Recognition of human TLR5 by a nanobody

A protein surface that mixes exposed nonpolar side chains with charged ones sets a binder two tasks: to cover the former, and to replace the water it strips from the latter. A site on human Toll-like receptor 5 (TLR5), the innate immune sensor of bacterial flagellin, posed this problem for a nanobody. All structures and binding effects described here were predicted by computation, not measured in a laboratory.

Target sequence: YKYDAYLCFSSKDFTWVQNALLKHLDTQYSDQNRFNLCFEERDFVPGENRIANIQDAIWNSRKIVCLVSRHFLRDGWCLEAFSYAQGRCLSDLNSALIMVVVGSLSQYQLMKHQSIRGFVQKQQYLRWPEDLQDVGWFLHKLSQQI

Starting nanobody: EVQLVESGGGLVQPGGSLRLSCAASGFTFSDYAMGWFRQAPGQEREFVALISGSGGSTDYSDSAKGRFTISRDNAKNTVYLQMNSLKPEDTGVYFCAADTYYDFWSGEYDYWGQGTQVTVSS

Predicted structure:
């Protein structure tokens, strides 16, 4: 694989993703970080079809991390990427899709979205911690799944 | 309609104390992290303090640590900033902000109040 993980998130969440995840996980942010990550704002080919870039990122990455926020759920491209990544996971027989819930989204609110319902129903997701003191533990746990 | 209304600002002498309040309406208050930011004339808005939706986690800028305390009362939909040992460099307009997740490195919150003036001078 070209990348350890593709991070799929709404562009409205980019500043949060950069400060919370990329600065701690991505090797291009620090040579002490562990993972070669892929994300749209840096790694997508300008001028190419967005869905083609998403599909290439999914197939060239060992893991797919979907950062499910209110913005993610309102973005048709993010939901389509989630569904496409699920298709890869079924063909691969190993779960490559990691779902992370960000923000105050209840299980009831998440269950309204057909694309993610299977993961929500099985509670197959990580939740970004409400308490800042738990951020280090969360990053360790996410790193174990990548 | 979302509203964030700050109050409690004013003129105070160095070493004095103020308590700022921010009353929130138009959203489920406990679902939102709350922050305080400040802006001095000619400067960018800077982070002061942050509190999680439940109130279980707080964070502060280096200049606020040990002097300021953020708290919230979810029954009253209100967030507070207790400011002690005030210094002239604390002078500025203080803004309340709300977001469903928090990032104290960024000033990009979903909702902002209009601000309350704090002036620290002898």
């Amino acid at each position: 694989y070209k990348y350890d993980a593709y991070l799929c998130f709404s562009s409205k969440d980019f500043t949060w993703v950069q400060n919370a995840l990329l600065k701690h996980l991505d090797t291009q942010y620090s040579d002490q970080n562990r993972f070669n990550l892929c994300f749209e704002e840096r790694d997508f080919v300008p001028g190419e079809n967005r869905i083609a870039n998403i599909q290439d990122a999914i197939w060239n990455s060992r893991k797919i991390v979907c950062l499910v926020s209110r913005h993610f759920l309102r973005d048709g491209w993010c939901l389509e990427a989630f569904s496409y990544a699920q298709g890869r996971c079924l063909s691969d027989l190993n779960s490559a899709l990691i779902m992370v819930v960000v923000g105050s989204l209840s299980q009831y609110q998440l269950m309204k979205h057909q694309s993610i319902r299977g993961f929500v129903q099985k509670q197959q997701y990580l939740r970004w911690p409400e308490d800042l003191q738990d951020v280090g533990w969360f990053l360790h746990k996410l790193s174990q799944q990548i | 309609e979302v509203q964030l209304v700050e109050s409690g600002g004013g003129l105070v002498q160095p070493g004095g104390s103020l308590r700022l309040s921010c009353a929130a309406s138009g959203f489920t208050f406990s679902d939102y992290a709350m922050g305080w930011f400040r802006q001095a004339p000619g400067q960018e808005r800077e982070f002061v303090a942050l509190i999680s939706g439940s109130g279980g986690s707080t964070d502060y800028s280096d200049s606020a640590k040990g002097r300021f305390t953020i708290s919230r009362d979810n029954a009253k939909n209100t967030v507070y900033l207790q400011m002690n040992s005030l210094k002239p460099e604390d002078t500025g307009v203080y803004f309340c902000a709300a977001d469903t997740y928090y990032d104290f490195w960024s000033g990009e919150y979903d909702y902002w109040g209009q601000g309350t003036q704090v002036t620290v001078s002898s």

Residues were numbered sequentially along each chain, not by an antibody scheme. Each candidate was made from the best design so far, the incumbent. The starting nanobody could not be placed reliably on the target.

(1) For G53W/D103Y, in the binding loops CDR2 and CDR3, predicted binding stayed poor. Neither design had a dependable pose from which to read contacts, and the starting nanobody remained the incumbent.

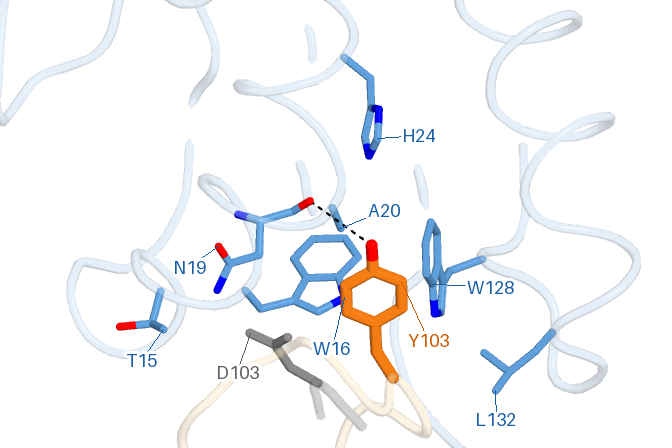
D103Y, with the old side chain gray and the new one orange, beside target residues including W16, N19, A20 and H24 in blue. In every panel, a dashed line is a polar contact in that particular model; the description keeps to bonds found in a majority of the models.

(2) A33Y/T100E/D103Y, set against the incumbent, was predicted to be equally weak. These changes in CDR1 and CDR3 left the binding mode unresolved. The candidate nevertheless became the incumbent, and all three mutations were carried forward.

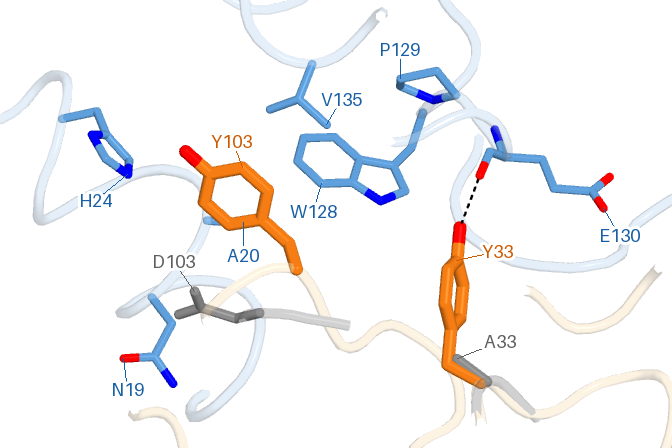
D103Y and A33Y near target H24, W128 and E130, with the old binder laid onto the new pose.

(3) Y33L/D59F/Y101I yielded a binder expected to grip just as poorly as the incumbent. A nonpolar replacement in each loop produced no credible complex, and the mutations were dropped.

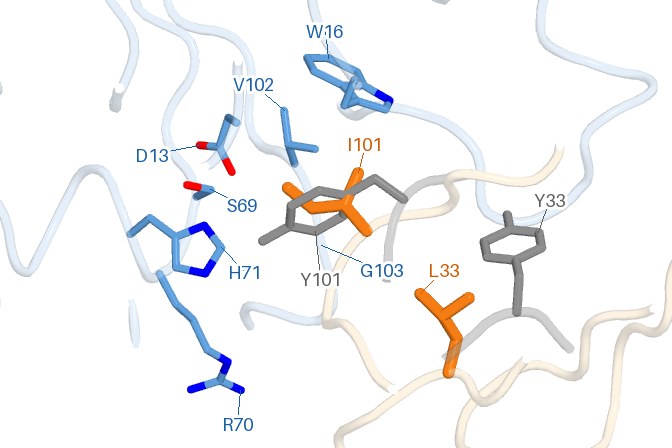
Y101I and Y33L with target D13, W16, R70 and H71.

(4) For S57T/D59Y, both in CDR2, computed binding held at the same low level. The orientation was still too uncertain to interpret, and neither mutation was kept.

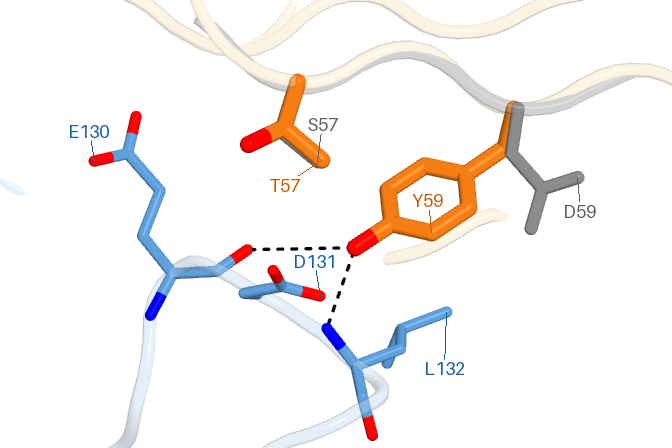
D59Y and S57T near target E130, D131 and L132, with the old binder laid onto the new pose.

(5) Y102I/F104P/E108T and the incumbent were equivalent in predicted binding, both poor. Removing two aromatic rings and a charge from CDR3 did not define an interface, and the incumbent stood.

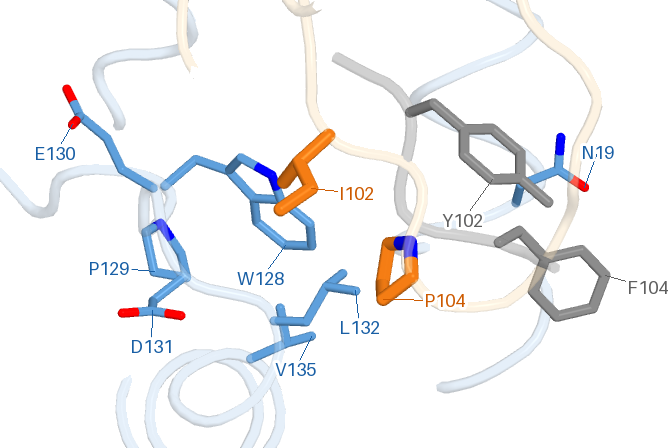
Y102I and F104P with target W128, L132 and V135.

(6) G53W/D59Y yielded a binder predicted to grip far more firmly, and it became the incumbent. CDR2 now had a defined seat on the target. Binder W53 lay against target G103, S104 and E130, with a backbone hydrogen bond to E130. Binder Y59 hydrogen-bonded to target D131 and the backbone of L132, and also packed against that leucine. Replacing an aspartate beside this acidic loop plausibly eased repulsion, while the rings buried surface. Neither mutation could take sole credit, since each had appeared without benefit in an earlier combination.

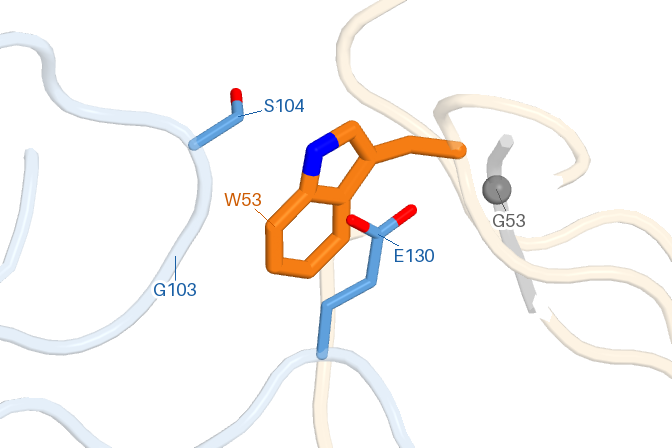
G53W with target G103, S104 and E130.

(7) For Y103T, modelled binding was about steady. The CDR3 tyrosine had touched target W16 and A20, whereas threonine reached only W16. New contacts may have compensated: binder Y33 hydrogen-bonded to the backbone of target P129, and binder L50 and Y59 packed against target L132 and D131, respectively. The tyrosine was retained.

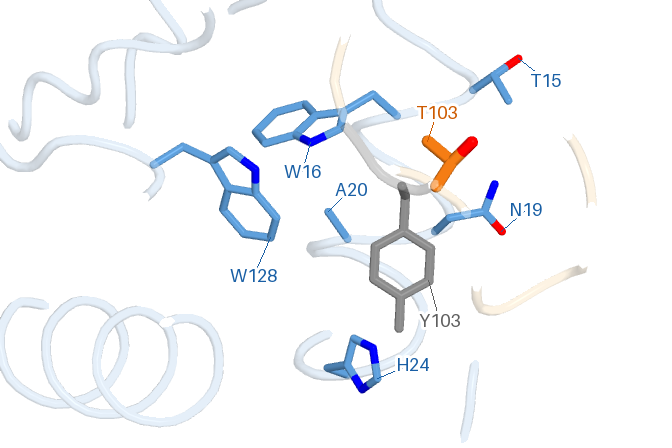
Y103T with target W16, A20, H24 and W128.

(8) Y102I, compared with the incumbent, was predicted to be much stronger and was adopted. The CDR3 tyrosine had only grazed target W16, W128 and L132. Isoleucine settled against L132 and made a backbone hydrogen bond to W16, suggesting that a smaller aliphatic group let the loop seat better. Binder Y59 gained contact with target Q133, binder Y101 switched its hydrogen bond from target D13 to the R70 backbone, and binder E100 lost its bond to target H71. The same mutation had brought no gain in candidate 5, with different companions and before CDR2 was anchored.

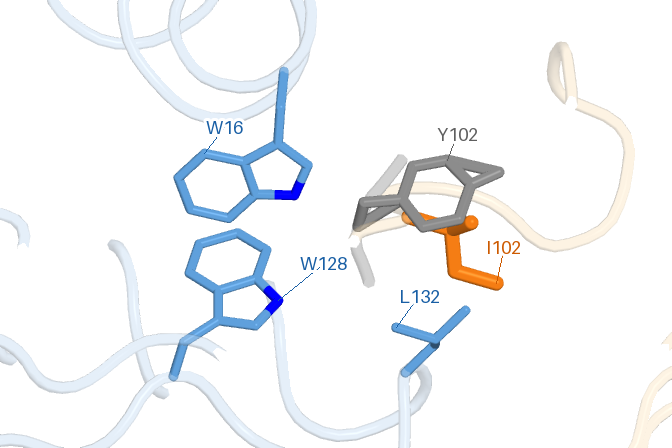
Y102I with target W16, W128 and L132.

(9) F104D/W105A gave a binder expected to hold about as firmly as the incumbent. Both CDR3 positions merely brushed target L132 before and after, which probably explained why the rings were dispensable. Binder Y33, W53 and Y59 each lost some contact without evident cost. The mutations were not kept.

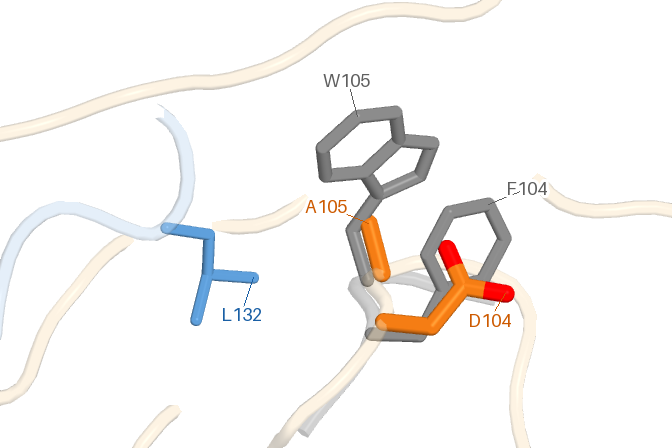
F104D and W105A with target L132.

(10) For F104D/W105R, predicted binding was essentially unchanged. The charged replacements likewise only skimmed target L132. Elsewhere, gains and losses appeared to cancel: binder Y101 returned its hydrogen bond to target D13 and binder I102 gained a backbone bond to target W128, while binder Y33 and Y59 lost some packing. The incumbent stayed.

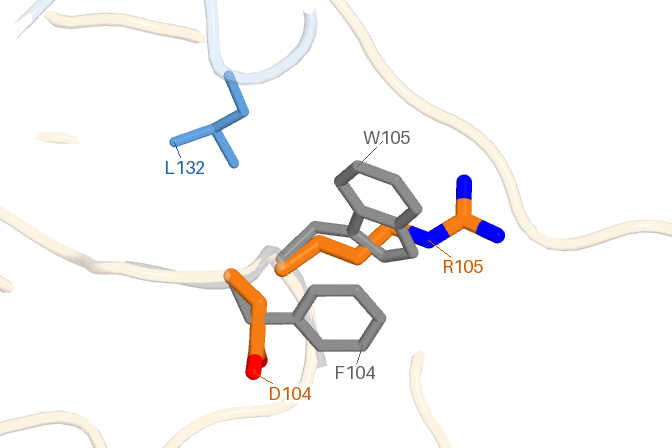
F104D and W105R with target L132.

(11) Y101M was computed to be stronger than the incumbent and replaced it. The CDR3 tyrosine had lain against target W16, S69, H71, V102 and G103 and hydrogen-bonded to the R70 backbone. Methionine kept W16, S69 and V102, added target D13 and gave up the rest. A flexible side chain may have fitted this arrangement of the loop more easily, but the contacts alone did not explain the gain.

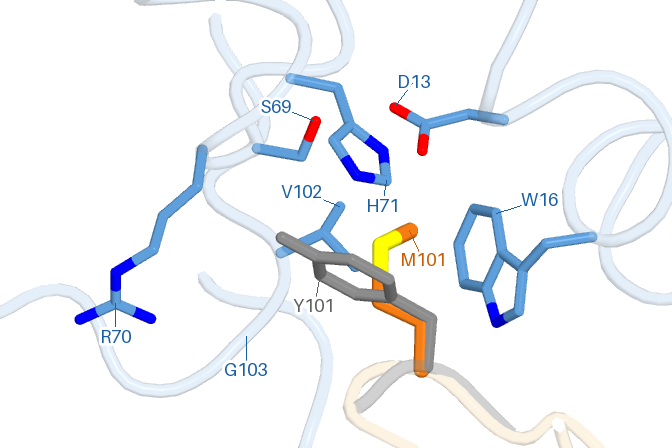
Y101M with target D13, W16, S69, R70 and V102.

(12) M101Y/W105R yielded a binder predicted to grip far less firmly, and it was discarded. The restored tyrosine hydrogen-bonded to target D13 but lost contact with target S69. Binder W105, which in this incumbent rested on target L132, became an arginine near the likewise positive target K23. Binder W53 and I102 lost backbone hydrogen bonds, although binder E100 and Y103 gained polar contacts. Repulsion and the reversal of the previous mutation may both have contributed. In candidate 10, the arginine had been tolerated alongside F104D, without that close approach to K23.

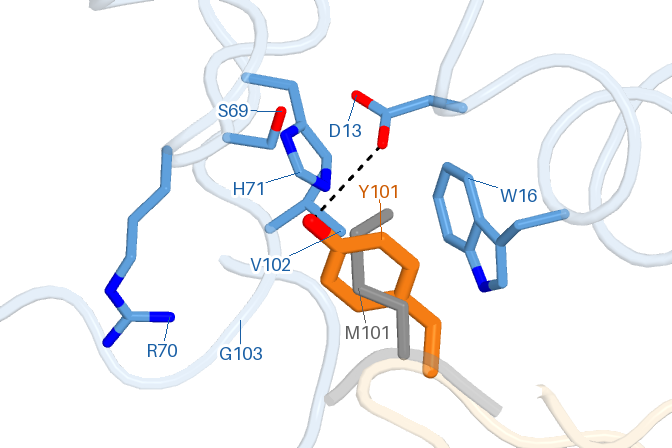
M101Y with target D13, W16, S69, V102 and G103.

(13) For D99V/M101Y/S106E, predicted binding was higher, and the candidate became the incumbent. Binder Y101 kept the methionine's packing partners, added target G103 and hydrogen-bonded to target D13. Binder Y103 gained packing with target H24 and W128 and a hydrogen bond to H24, while binder Y59 left target Q133 and binder I102 lost its bond to target W16. Binder positions 99 and 106 made no lasting target contact before or after. Yet M101Y alone would simply have restored the previous incumbent, so one or both presumably helped indirectly, perhaps by shaping CDR3.

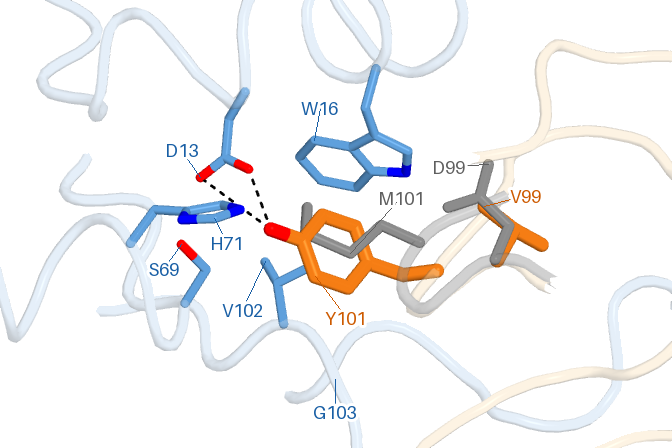
M101Y and D99V with target D13, W16, S69, V102 and G103.

(14) I102M/W105A was roughly equivalent to the incumbent in modelled binding. Methionine preserved the isoleucine's packing against target L132 and its backbone hydrogen bond to target W128, while alanine, like the tryptophan, scarcely reached L132. Binder E108 lost contact with target T15. Neither mutation was adopted.

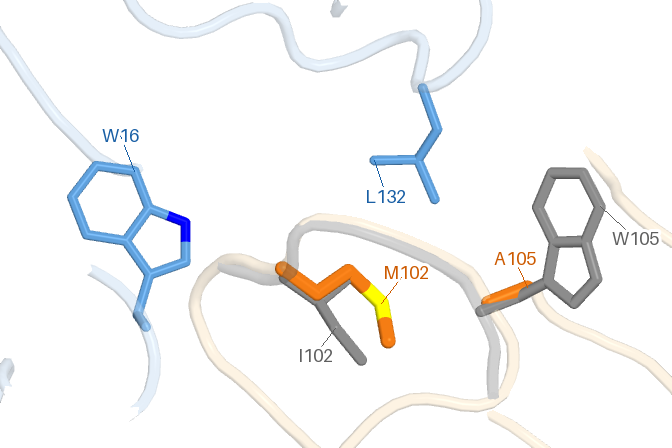
I102M and W105A with target W16 and L132.

The best design was candidate 13, which carried A33Y/G53W/D59Y/D99V/T100E/Y102I/D103Y/S106E. It had a confidently modelled interface and was predicted to bind far better than the starting nanobody.

Final sequence: EVQLVESGGGLVQPGGSLRLSCAASGFTFSDYYMGWFRQAPGQEREFVALISWSGGSTYYSDSAKGRFTISRDNAKNTVYLQMNSLKPEDTGVYFCAAVEYIYFWEGEYDYWGQGTQVTVSS

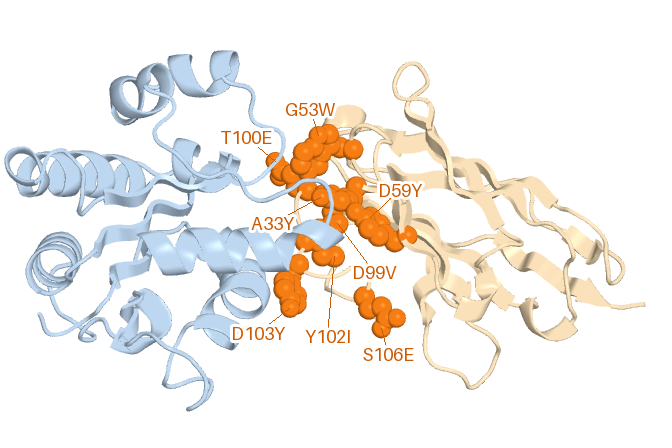
The final complex, with the target pale blue, the binder pale orange and the side chains that differ from the start as orange spheres.

The predictions favored a binder that met the target's E130–L132 stretch with aromatic and hydrogen-bonding groups, notably W53 and Y59 together, supported by Y33, S52 and S54. Acidic binder residues D31 and E100 formed salt bridges with target R70. In CDR3, the predictions favored methionine or tyrosine at 101 against target D13, W16 and V102, the choice depending on the rest of the loop, with tyrosine faring best alongside binder V99 and E106. They also favored isoleucine or methionine at 102 against target L132. Binder Y103 covered target N19, A20 and H24, though threonine had served at an earlier stage, and binder positions 104 and 105 did not need their rings. The features to avoid appeared to be a bulky tyrosine at 102 and, less certainly, an acid at 59 facing target D131 or a positive charge close to target K23.